# Substitutions in a minibinder against an SRPBCC domain-containing protein

The target is an SRPBCC domain-containing protein from Bacteroidota.

Target sequence: MKTRTLRQTASFTATPKEVYDLLMDSRKHGKLVGGKVTMSRKAGGKFNVFDGYCHGYNIQLVEGKKIVQAWHFAEDGWPEDHFSTCTFTFQKSATGTRLTFVQQGIPDHLVESLKGGWKQYYWEPMKLQLSRK

Starting binder sequence: RERDREVDVEVTWRVGGVRRTVRRRANAEGIEEDGERRYSRTARRVRIRVPRSDMRDFLPLIAFFRARGIEVWIEALD

Folding the sequences together gives this model.
Amino acid sequence: MKTRTLRQTASFTATPKEVYDLLMDSRKHGKLVGGKVTMSRKAGGKFNVFDGYCHGYNIQLVEGKKIVQAWHFAEDGWPEDHFSTCTFTFQKSATGTRLTFVQQGIPDHLVESLKGGWKQYYWEPMKLQLSRK
Amino acid sequence: RERDREVDVEVTWRVGGVRRTVRRRANAEGIEEDGERRYSRTARRVRIRVPRSDMRDFLPLIAFFRARGIEVWIEALD
């Protein structure tokens, strides 16, 4: 199966720890995307988004700095036993946090759809929520 | 995938501090009201309950309602 890598960046006025916690806390993450999230905070722990539309597990967790997770999306042409690898890196900036997101192993036909989905359900809502200090 | 598939959704709003909930028909492009697709003008929150197999097809309703200033939550039927 042919796969591609997606790379995106986004900036937030919140601290790296605040951005990290937004993604790693089940309740905060659920309010962010508008649906149920169960998220383990342990390496090897499982997670689920939108009642199984997305699921996977944590590969590496460095508090406030890095999240590496295996992600499966229930989309046509995504093999049941295939996972992409998502890496979130949080760096301090002069005004808050710069997030670098890399997703490796995306089935080739889904790259544009996932690019839009990350912006619409994650980066854009995160900017709104985190800018309301 | 049937993109025109409809499901029942619960729409909740407040009138004078009283919470009201009604059921409506919806697809990925909106809620049917009086034979037309549109959003409720008084809704403050929409809870969307869909069969689990349909979750992907109805995620666009989140963006639809958020663009209209409405709080939204989607979840699977058991």

All structures and binding outcomes here are computed predictions, and none comes from a laboratory measurement.

## Binder helix 2 and the target's aromatic patch

Round 1 makes the substitution L59N in helix 2 of the binder, and predicted affinity decreases sharply. L59 rests against target F50 and Y53, while its backbone hydrogen-bonds to target Y121. With asparagine, the binder has no reliably modelled position on the target. A small polar amide is probably a poor replacement for leucine's hydrocarbon among these aromatic rings. The starting design remains the running best.

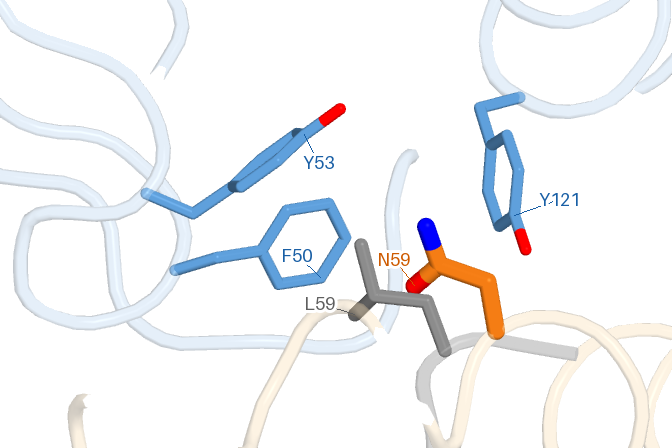
L59N is laid onto the earlier design's pose, with the old side chain in gray, the new one in orange and target F50, Y53 and Y121 in blue. In every panel, a dashed line is a polar contact in that particular model; the text goes by what most predictions agree on, which may be fewer bonds.

Round 2 tries A63P, one turn along the same helix, and predicted affinity increases. Alanine touches target Q120, whereas proline reaches both Q120 and Y121, and binder L59 now also leans against Y121. Proline often disrupts helices, but here its compact ring may fill space beside the tyrosine or adjust how the helix meets it. A63P is carried forward.

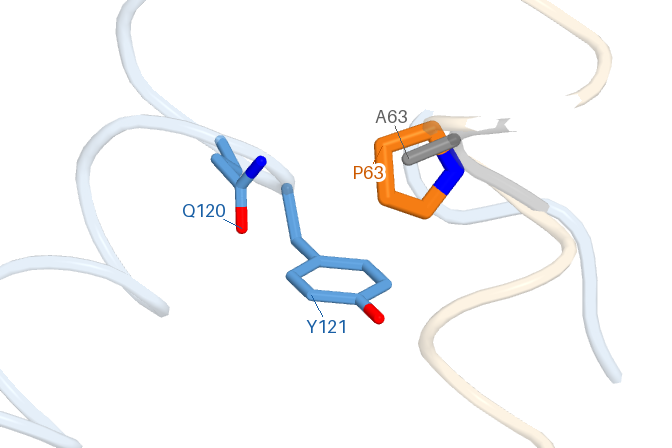
A63P is shown with target Q120 and Y121.

Round 3 combines R52P and L59F in helix 2 with I74R in strand 4. Predicted affinity decreases greatly, so the running best stands. In that design, binder R52 forms a salt bridge and a hydrogen bond with target D51, and L59 sits among the aromatic rings. Binder I74 touches target F50 and pairs backbone to backbone with target G34. The variant cannot be placed with confidence. Losing the charge pair, enlarging residue 59 and bringing a charge near F50 could each contribute.

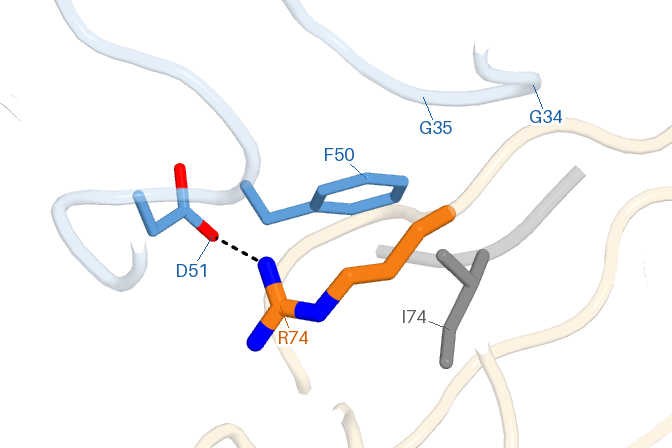
I74R is shown with target G34, G35, F50 and D51.

Round 4 introduces M55I, I62A and A76L, giving a large decrease in predicted affinity. Beforehand, binder M55 lies against target F50 and D51, and I62 against target F50 and Y121. Binder A76, in strand 4, touches D51 and hydrogen-bonds to it through the backbone. No dependable complex emerges for the variant, which is dropped. The helix substitutions may uncover F50, and leucine may crowd D51.

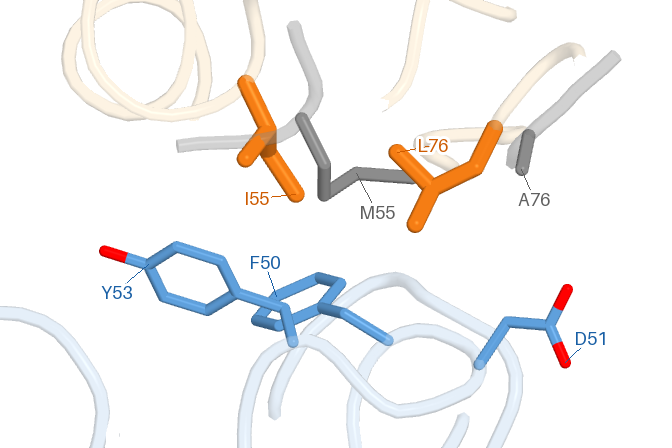
M55I and A76L appear beside target F50, D51 and Y53.

With R56K, L59Q and R66T in round 5, predicted affinity decreases steeply and the running best is unchanged. Binder R56 lies along target Y53 and forms salt bridges with target E75 and D76. Farther along helix 2, R66 hydrogen-bonds to the backbone of target K31 and L32. The variant's placement is too uncertain to reveal new contacts. Lysine preserves the charge, but glutamine puts a polar amide in the aromatic patch, as in round 1, and threonine lacks arginine's reach.

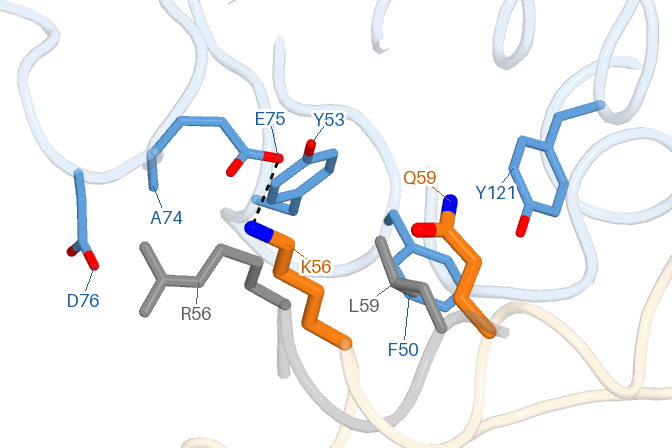
R56K and L59Q appear with target F50, Y53, E75, D76 and Y121.

## Binder positions outside the contact surface

Round 6 makes V18E in binder strand 2, G30Q in helix 1 and D54A in helix 2. Predicted affinity increases greatly. None of these positions makes a steady contact with the target before or after. Elsewhere, binder L59 loses its packing against target Y121, and I74 its contact with target F50, so the contacts do not explain the gain. Glutamine and alanine favor helices more than glycine and aspartate do, which might steady the binder's fold, but no single substitution can be credited. All three enter the running best.

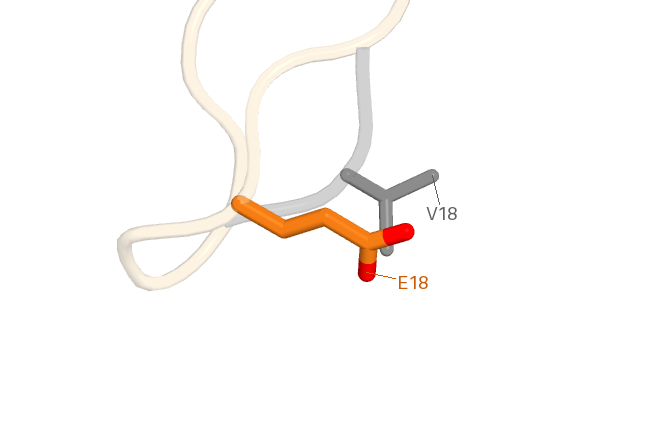
V18E is shown with no target residue close enough to be drawn.

## The polar contacts flanking the aromatic patch

Round 7 tests R52Q, I62L and R66L, and predicted affinity decreases by a wide margin. In the running best, binder R52 hydrogen-bonds to the target backbone at D51, and R66 does so at K31 and L32. Between them, binder I62 fits against target G34, F50 and Y121. The variant has no trustworthy docked arrangement and is set aside. Glutamine is shorter than arginine and uncharged, leucine at 66 offers no side-chain hydrogen bonds, and the altered branching at 62 may also matter.

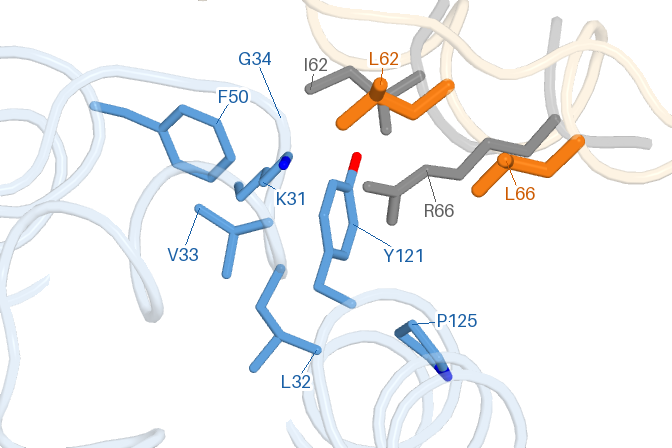
R66L and I62L are laid onto the earlier design's pose near target K31, L32, G34, F50 and Y121.

Round 8 makes R66V alone. Predicted affinity decreases sharply, and the running best keeps its arginine. With valine, the binder no longer settles convincingly on the target, which shows that a substitution at this position can be costly by itself. The likely reason is that arginine reaches the backbone carbonyls of target K31 and L32 and donates hydrogen bonds to them. Valine, like the threonine and leucine tried earlier, lacks that combination of length and donor groups.

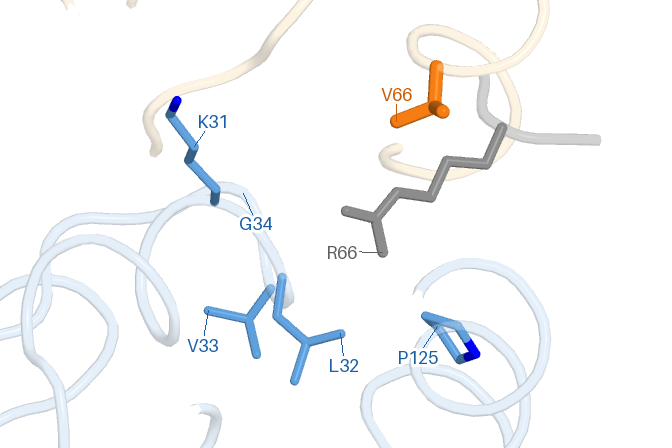
R66V is shown with target K31, L32, V33, G34 and P125.

In round 9, R1S, R52I and R56Q produce a large decrease in predicted affinity. Binder R1, in a loop, only grazes target D76. The helix arginines do more, with R52 bonding to the backbone of target D51 and R56 meeting target Y53, E75 and D76. The variant's binding position is unresolved, and it is discarded. Removing positive charge opposite this acidic stretch of the target is a plausible cause.

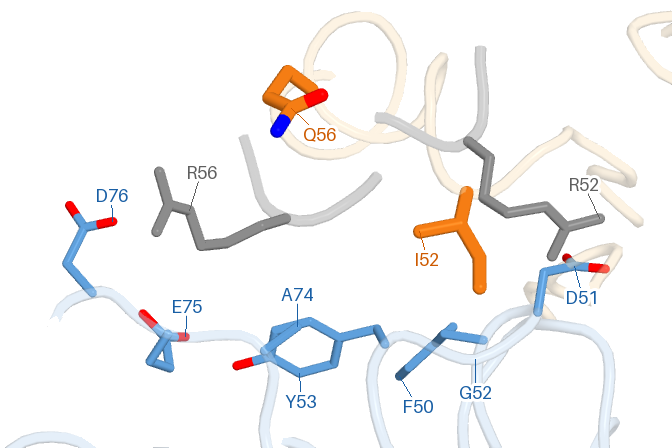
R56Q and R52I are laid onto the earlier design's pose near target D51, Y53, E75 and D76.

Round 10 brings together R52E, L59F and P63S, and predicted affinity decreases greatly. Binder E52 loses arginine's hydrogen bond and merely brushes target D51 and G52, perhaps repelled by the aspartate. F59 contacts target F50, Y53 and Y121. S63 trades proline's packing against target Q120 and Y121 for a hydrogen bond to Q120, and binder I62 loses touch with target G34. The new contacts evidently do not compensate, and none of the substitutions is kept.

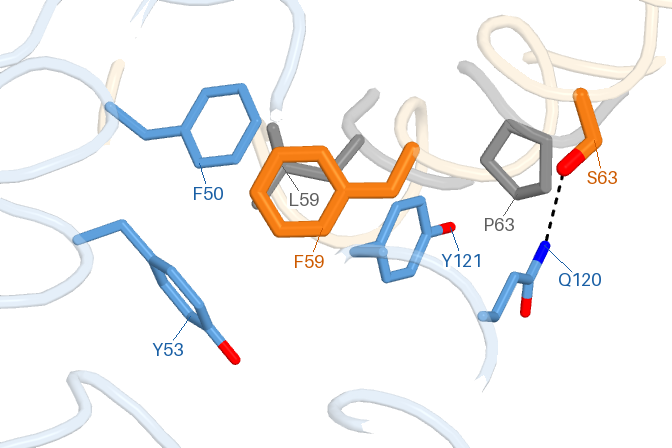
L59F and P63S appear with target F50, Y53, Q120 and Y121.

## Binder strand 4 and the neighboring helix face

Round 11 makes E29A in helix 1, R45G in strand 3 and W73M in strand 4, and predicted affinity increases. Binder positions 29 and 45 have no steady target contact in either design. W73 spreads over target G30, G34, G35 and K36, whereas M73 covers only G34 and G35. Meanwhile, binder R52 regains its salt bridge with target D51, and L59 its packing against target Y121. A flexible methionine on the glycine loop may let the helix seat better, although the other two substitutions could be responsible. All three are carried forward.

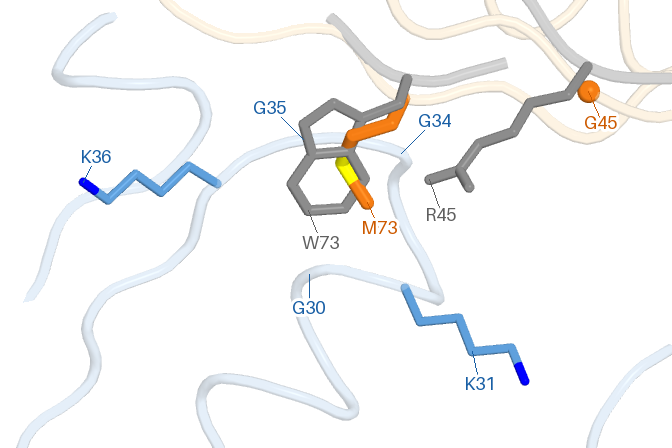
W73M and R45G are shown with target G30, K31, G34, G35 and K36.

Round 12 tries M55G, I62S and V72A, and predicted affinity decreases steeply. Binder M55 and I62 both lie against target F50, while V72 in strand 4 only skims target G34. The variant yields no credible bound structure and is not retained. As in round 4, changing 55 and 62 together probably strips nonpolar cover from F50, and glycine may also loosen the helix.

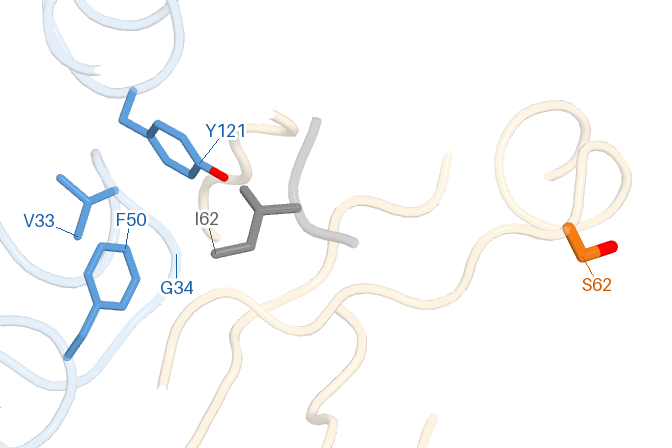
I62S is laid onto the earlier design's pose beside target V33, G34, F50 and Y121.

Round 13 introduces R52K, I74N and E75S into the binder. The decrease in predicted affinity is large, and the running best stands. K52 still touches target D51 but loses both the salt bridge and the hydrogen bond. N74 keeps the backbone pairing with target G34, and binder S75, like the glutamate before it, hardly meets D51. The contacts suggest that positive charge alone is insufficient at 52, though replacing a strand-favoring isoleucine with asparagine may also cost something.

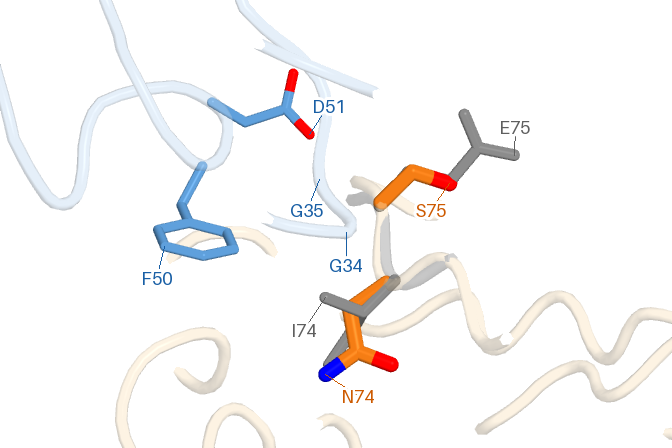
Binder substitutions I74N and E75S appear with target G34, G35, F50 and D51.

Round 14 tests R56K by itself, and predicted affinity is essentially unchanged. Lysine retains the contact with target Y53 and the salt bridge with target D76, while giving up those with target E75. The E75 interaction therefore seems dispensable, and the decrease in round 5 more likely comes from L59Q, R66T or both. The running best keeps R56.

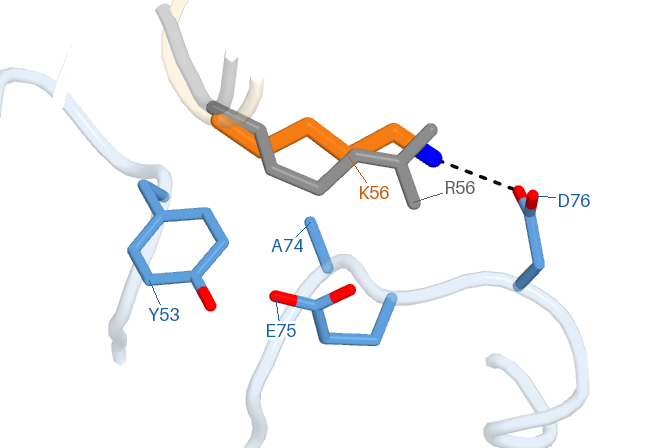
R56K is shown with target Y53, A74, E75 and D76.

With P63R, M73E and A76V in round 15, predicted affinity decreases greatly. Binder R63 touches and hydrogen-bonds to target Q120 but loses Y121, much as serine does in round 10. E73 retains only a glancing contact with target G34, suggesting that a carboxylate suits the glycine loop poorly. V76 preserves alanine's contacts with target D51, although binder R52 loses its salt bridge to that residue. These effects cannot be separated, and the variant is dropped.

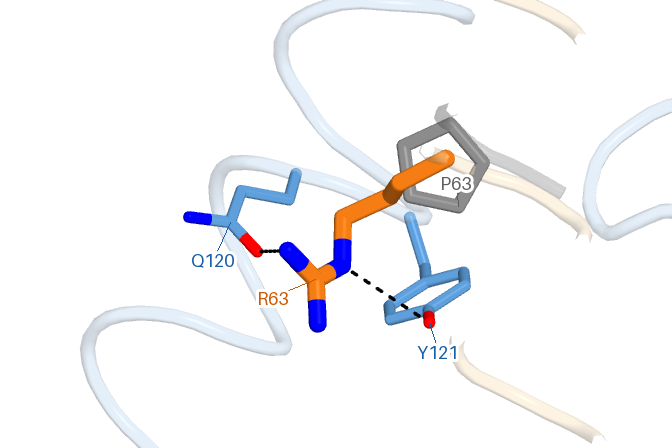
P63R is shown with target Q120 and Y121.

Round 16 combines R52Y, L59I and A76G, and predicted affinity decreases sharply. Binder Y52 lies across target D51, G52 and Y53 without arginine's hydrogen bond or salt bridge. I59 keeps all of leucine's partners, while G76 keeps its backbone bond to D51 but loses alanine's packing. Binder R56 also parts from target E75. A weaker hold around D51 is a reasonable explanation, and the running best is unchanged.

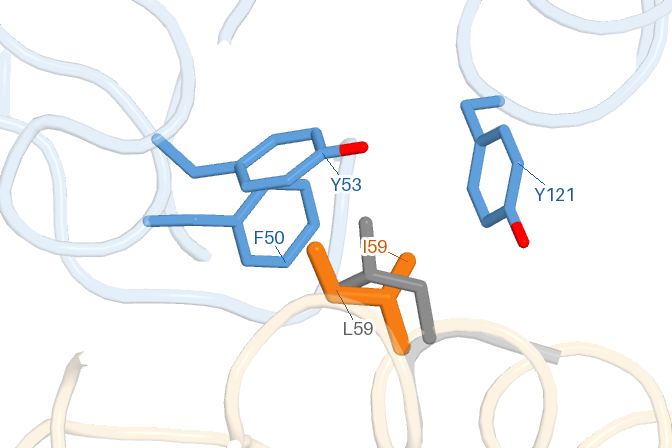
L59I appears beside target F50, Y53 and Y121.

Round 17 places M73I, E75D and A76I in binder strand 4, with a large decrease in predicted affinity. I73 touches target G34 but no longer G35, and the faint contact of binder residue 75 shifts from target D51 to K36. I76 still meets D51 but loses the backbone hydrogen bond. In helix 2, I62 gains target V33, M55 leaves target F50 and D51, and R56 stops resting against target E75. The bulky branching of the new isoleucines may shift the strand and the helix with it. These substitutions are not kept.

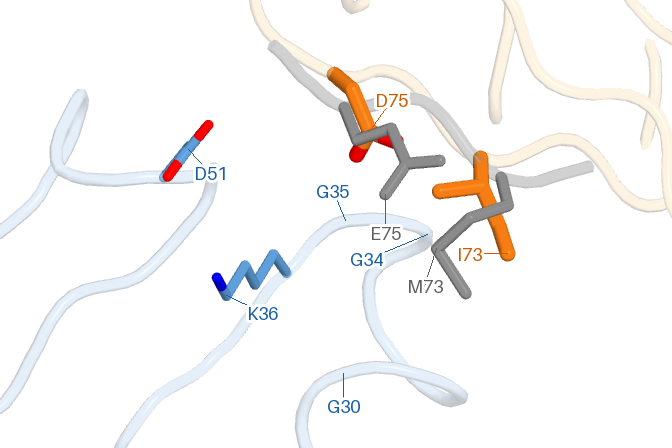
Binder substitutions M73I and E75D appear with target G30, G34, G35, K36 and D51.

## The whole interface

The best design overall comes from round 11. It carries V18E, E29A, G30Q, R45G, D54A, A63P and W73M, its modelled interface is confident, and its predicted affinity is far above that of the start.

Final binder sequence: RERDREVDVEVTWRVGGERRTVRRRANAAQIEEDGERRYSRTARGVRIRVPRSAMRDFLPLIPFFRARGIEVMIEALD

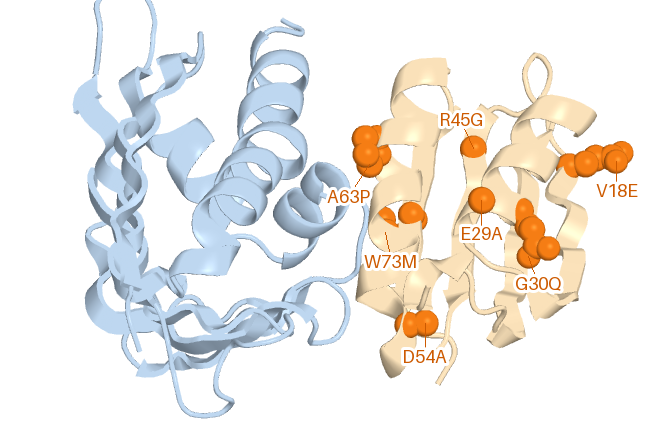
The final complex is shown with the target in pale blue, the binder in pale orange and the side chains that differ from the start as orange spheres.

The predictions favor a nonpolar helix face over target F50, Y53 and Y121, supplied by binder M55, L59, I62 and P63. Single substitutions support leucine over asparagine at 59 and proline over alanine at 63. The case for M55 and I62 rests on their contacts and on combined substitutions.

Around this patch, the predictions favor long, positive side chains. Binder R66 reaches the backbone of target K31 and L32, and either arginine or lysine at 56 pairs with target D76. Binder R52 engages target D51, and every variant replacing it has lower predicted affinity, though each also carries other substitutions.

In strand 4, the favored pattern is backbone hydrogen bonding from binder I74 to target G34 and from a small A76 to target D51, with an uncharged residue such as M73 over target G34 and G35. Helix-favoring residues away from the interface may help as well. The predictions argue against polar side chains in the aromatic patch, small residues at 55 and 62, bulky ones at 76, and giving up the arginines at 52 and 66.